Scientist: The target is a LexA repressor DNA-binding domain-containing protein from an unclassified Streptomyces, and the site spans helices and nearby loops. The binder is a 75-residue minibinder.

The target sequence is: MSADGPRYLTDRQEQIAKVIVEWTDLYGYPPTVREIGAAVGLRSPATVAHHLQIMESKGVLSRVPGRHRSYQVHRL

The starting binder is: SPELSLAEKERIFEENLPLIEELVSRLPEEGRRKVRENAEEFKKIFLDFARDYAAAGPEEQEELILEAIDVVLSN

How do they meet?

Colleague: The binder's second helix lies against the target's Ser44, Thr47 and His50, while its third also reaches Arg12, Leu42, Arg43, His51 and Lys58. All structures and outcomes here are computed predictions, not measurements. Each step is compared with the template, the best design so far.

Scientist: What does D70L do in the third helix?

Colleague: It ranks far worse. The binder's Asp70 forms a salt bridge with the target's Arg12 and a hydrogen bond with its His51. Leucine can form neither, which may be why the variant cannot be placed reliably.

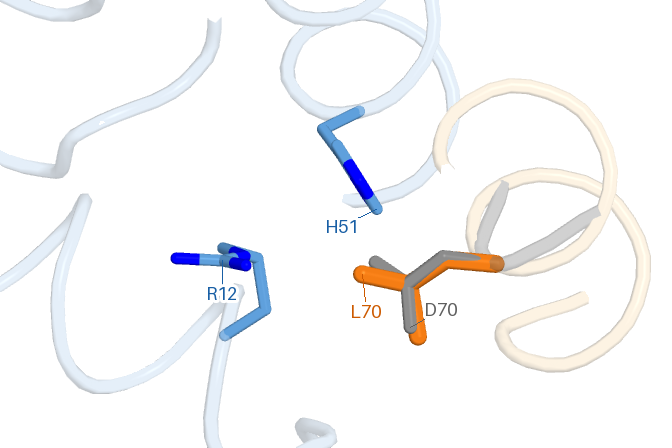
D70L is overlaid on the template's pose, with the old side chain gray, the new one orange and target residues Arg12 and His51 blue. Throughout, dashed lines are the polar contacts of just the one model drawn; the description keeps to bonds found in a majority of the models.

Scientist: And D70E, at the same position?

Colleague: That is predicted to be highly advantageous, and it becomes the template. Glutamate loses the bond to the target's His51 but keeps the Arg12 salt bridge and also rests against that arginine, probably thanks to its longer reach. The binder's Ser74 meanwhile trades a backbone hydrogen bond to the target's Lys58 for a bond to Gln13.

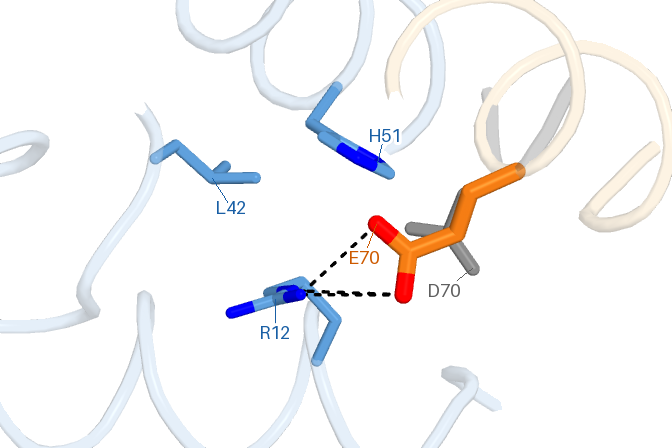
D70E is shown with the target's Arg12, Leu42 and His51.

Scientist: What about S74D, near the end of that helix?

Colleague: It ranks far worse. Serine's hydrogen bond to the target's Gln13 gives way to aspartate lying against Thr10. A charged group may sit poorly here.

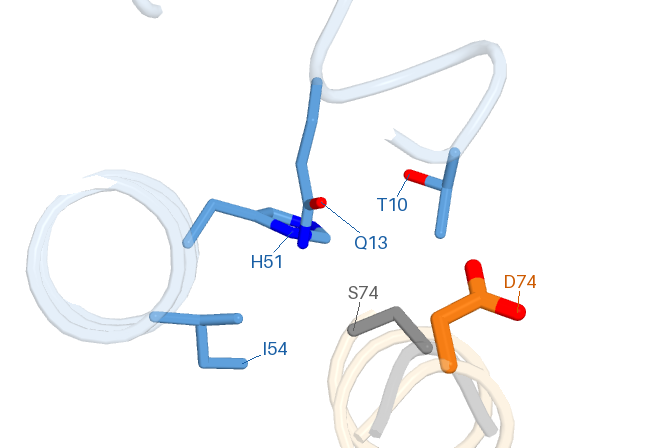
S74D appears beside the target's Thr10, Gln13, His51 and Ile54.

Scientist: How does V71I fare?

Colleague: The change is predicted to be very damaging. Like valine, isoleucine touches the target's Thr47, His50 and His51, but the binder's Glu67 loses its hydrogen bond to the target's Ser44 backbone. The extra bulk may nudge the helix out of place.

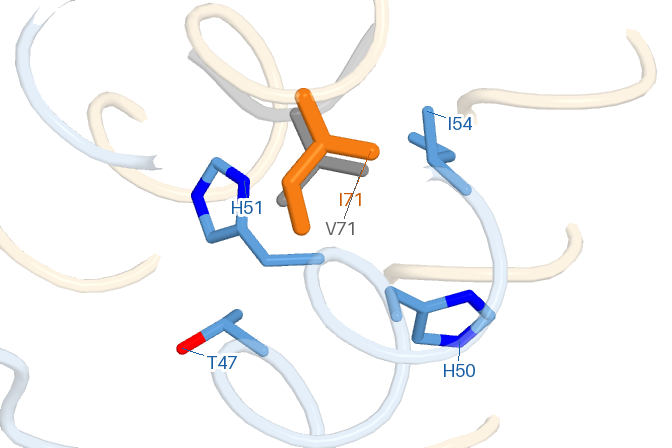
V71I is shown among the target's Thr47, His50, His51 and Ile54.

Scientist: And A68D, one turn earlier?

Colleague: This step ranks worse. Alanine only grazes the target's Thr47, whereas aspartate hydrogen-bonds to it. However, the binder's Glu67 loses its own bond to that threonine, and its Asp48 loses one to the target's His50. The new bond seems to come at their expense.

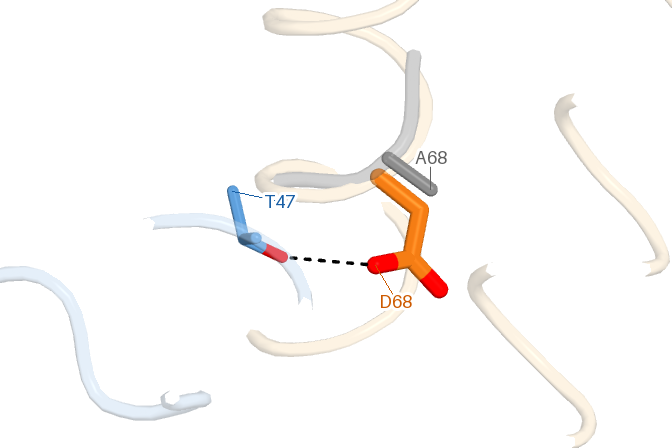
A68D is drawn next to the target's Thr47.

Scientist: What happens with E60I and E67T together?

Colleague: The pair ranks far worse, with no dependable bound arrangement. In the template, Glu60 forms a salt bridge with the target's Arg43, and the binder's Glu67 hydrogen-bonds to the target's Thr47 and the backbone of Arg43 and Ser44. Removing either glutamate could be responsible.

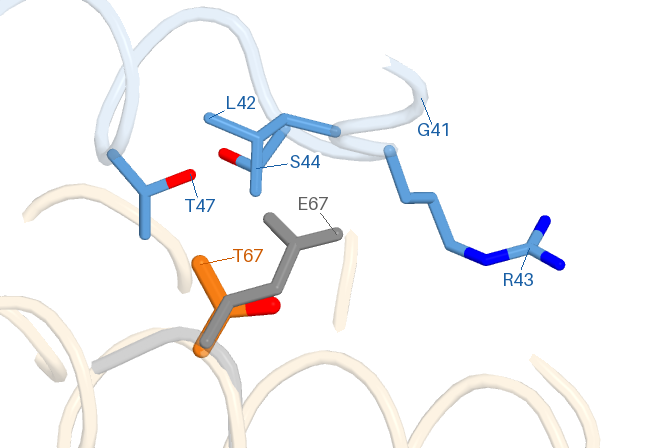
E67T is overlaid on the template's pose near the target's Leu42, Arg43, Ser44 and Thr47.

Scientist: What about L64I, between those positions?

Colleague: It is predicted to be severely damaging. The binder's Leu64 nestles against the target's Arg43 and Ser44, and with isoleucine the docking becomes uncertain. The two are the same size, so branching nearer the backbone may spoil the fit.

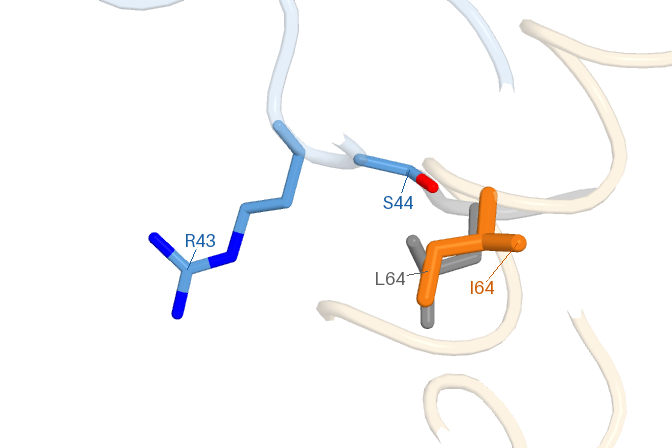
L64I is shown with the target's Arg43 and Ser44.

Scientist: Suppose I45V, in the second helix, is paired with S74G?

Colleague: That ranks better, and both changes enter the template. Valine keeps isoleucine's contact with the target's His50. Glycine gives up serine's bond to the target's Gln13 but hydrogen-bonds to Lys58 through its backbone. Neither change can be credited alone.

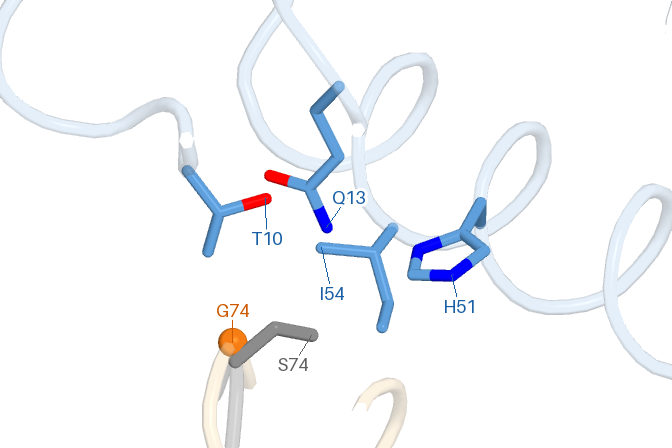
S74G appears with the target's Thr10, Gln13, His51 and Ile54.

Scientist: How does V71Q compare?

Colleague: It ranks far worse, and no trustworthy placement emerges. The binder's Val71 fits against the target's Thr47, His50 and His51. Glutamine is longer and polar, so together with V71I this suggests a snug spot suited to a compact nonpolar group.

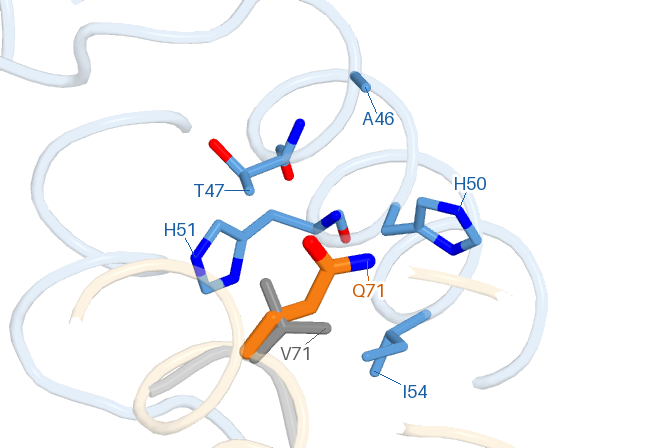
V71Q is overlaid on the template's pose by the target's Thr47, His50 and His51.

Scientist: And E60K by itself?

Colleague: The prediction is that it is highly damaging, leaving the binding geometry unresolved. Glutamate pairs with the target's Arg43, and lysine would presumably turn that attraction into repulsion.

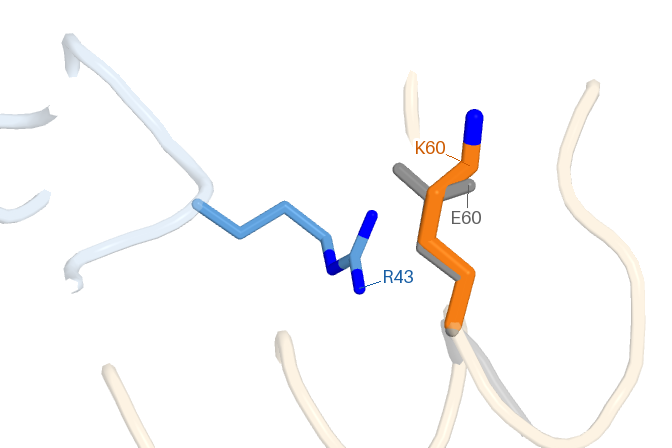
E60K is overlaid on the template's pose beside the target's Arg43.

Scientist: What comes of V45L with E63K?

Colleague: Together they rank far worse, without a convincing docked position. The binder's Val45 touches the target's His50, and the binder's Glu63 forms a salt bridge with the target's Arg43. Charge reversal is a plausible cause, but leucine's shape could also matter.

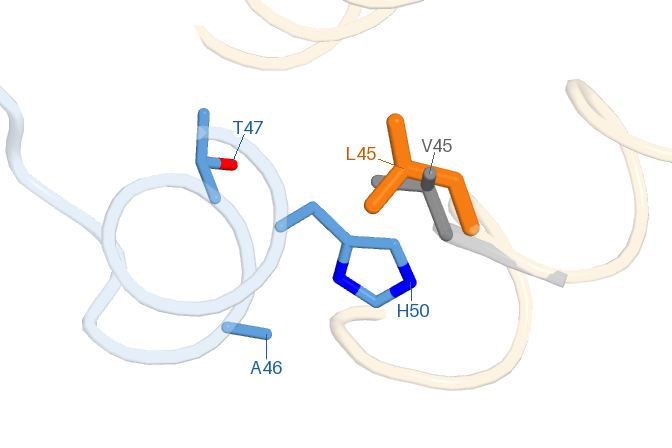
V45L is shown near the target's Ala46, Thr47 and His50.

Scientist: What does E41F do in the second helix?

Colleague: It is predicted to be advantageous and joins the template. Glutamate hardly reaches the target's His50, while phenylalanine settles against its Ile54, a nonpolar pairing that probably helps. The binder's Gly74 also gains a backbone hydrogen bond to the target's Gln13.

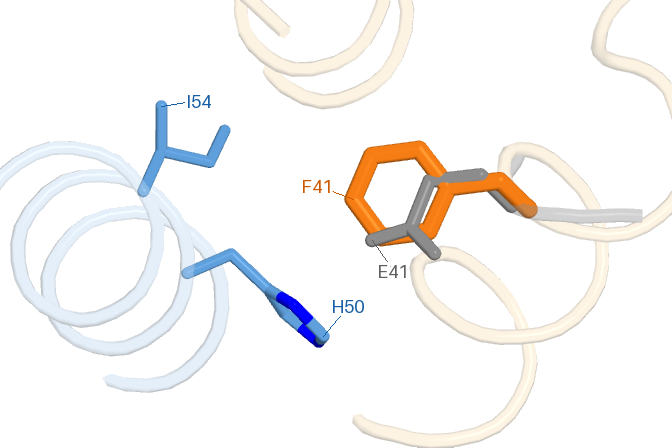
E41F is drawn with the target's His50 and Ile54.

Scientist: And V45A, one turn along?

Colleague: It ranks far worse. Alanine still touches the target's His50, but the binder's Phe49 loses contact with the target's Thr47, and the binder's Glu67 loses its bonds to that threonine and the target's Ser44 backbone. Valine's bulk may brace the wider interface.

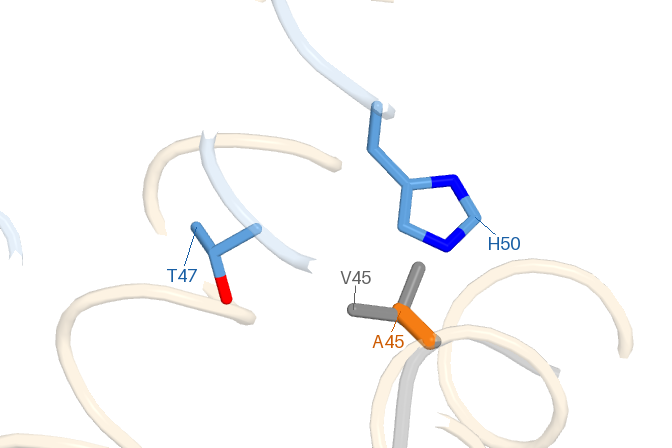
V45A appears beside the target's Thr47 and His50.

Scientist: How about E67Q combined with E70W?

Colleague: This step is predicted to be very damaging, and the binder's position is left in doubt. Glutamine removes the charge facing the target's Arg43 and Ser44 backbone, and tryptophan cannot keep the salt bridge to its Arg12. Their separate effects are unknown.

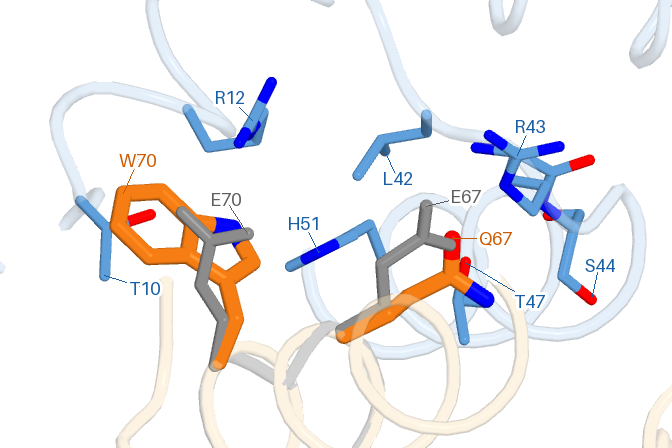
E67Q and E70W are overlaid on the template's pose near the target's Arg12, Arg43, Ser44 and Thr47.

Scientist: What is the result of F49H?

Colleague: It ranks far worse, with no reliable fit to the target. Phenylalanine leans on the target's Thr47, and histidine's smaller, more polar ring may be a poor substitute for that packing.

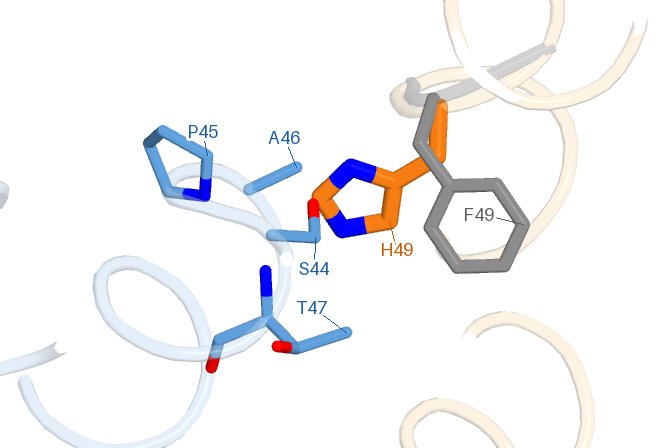
F49H is overlaid on the template's pose by the target's Ser44, Pro45, Ala46 and Thr47.

Scientist: And E67K alone?

Colleague: It is predicted to be severely damaging, and the complex is poorly defined. Glutamate can accept hydrogen bonds from the target's Thr47 and the backbone of Arg43 and Ser44. Lysine's charged tip cannot, and it probably repels that arginine too.

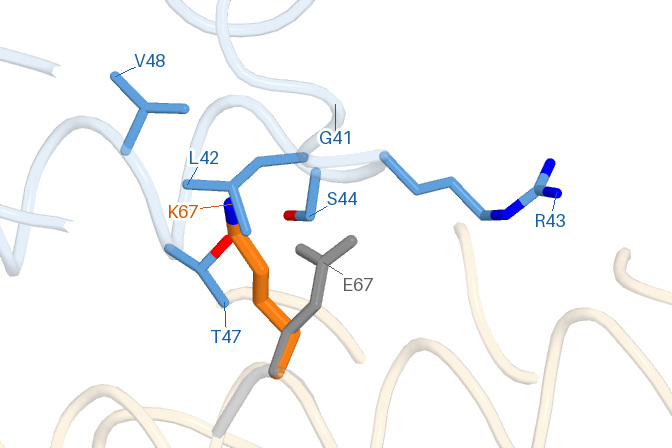
E67K is overlaid on the template's pose with the target's Leu42, Arg43, Ser44 and Thr47.

Scientist: What about N75T, in the binder's tail?

Colleague: It is predicted to be tolerated, ranking about the same, so the template keeps asparagine. Both side chains lie against the target's Ile54, which suggests that either can supply the contact.

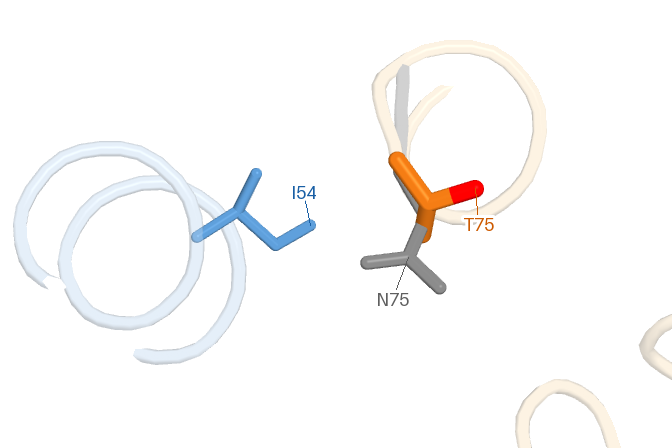
N75T is shown against the target's Ile54.

Scientist: Which design ranks best overall?

Colleague: The one carrying E41F, I45V, D70E and S74G. It ranks far better than the start, and its interface is predicted with confidence.

Its sequence is: SPELSLAEKERIFEENLPLIEELVSRLPEEGRRKVRENAEFFKKVFLDFARDYAAAGPEEQEELILEAIEVVLGN

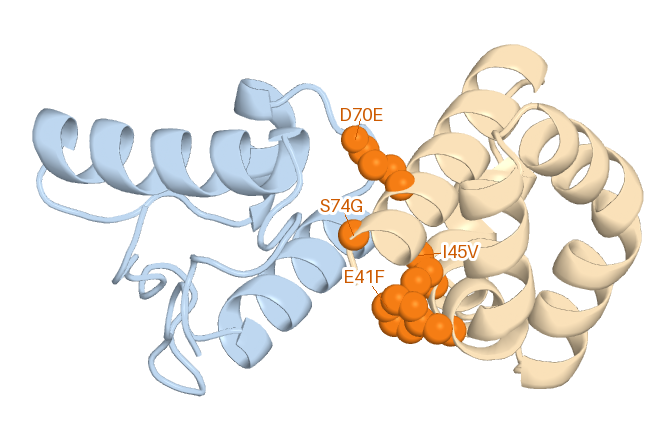
The whole final complex shows the target in pale blue and the binder in pale orange, with side chains that differ from the start as orange spheres.

Scientist: So what does this target want from a binder?

Colleague: The predictions favor acidic side chains along the third helix. The binder's Glu60 and Glu63 face the target's Arg43, binder Glu67 bonds to the target's loop backbone and Thr47, and at binder position 70 glutamate suits the target's Arg12 better than aspartate does.

They also favor closely fitted nonpolar groups: the binder's Phe41, Val45, Phe49 and Leu64 meet the target's Ile54, His50, Thr47 and Arg43 respectively, and binder Val71 sits by the target's Thr47, His50 and His51. Glycine at binder position 74 offers backbone hydrogen bonds, though its benefit is seen only alongside I45V.

The predictions argue against lysine at binder positions 60 or 67, leucine at 70, and aspartate at 68 or 74. They also disfavor alanine at 45, histidine at 49, isoleucine at 64, and isoleucine or glutamine at 71, so shape appears to matter alongside charge.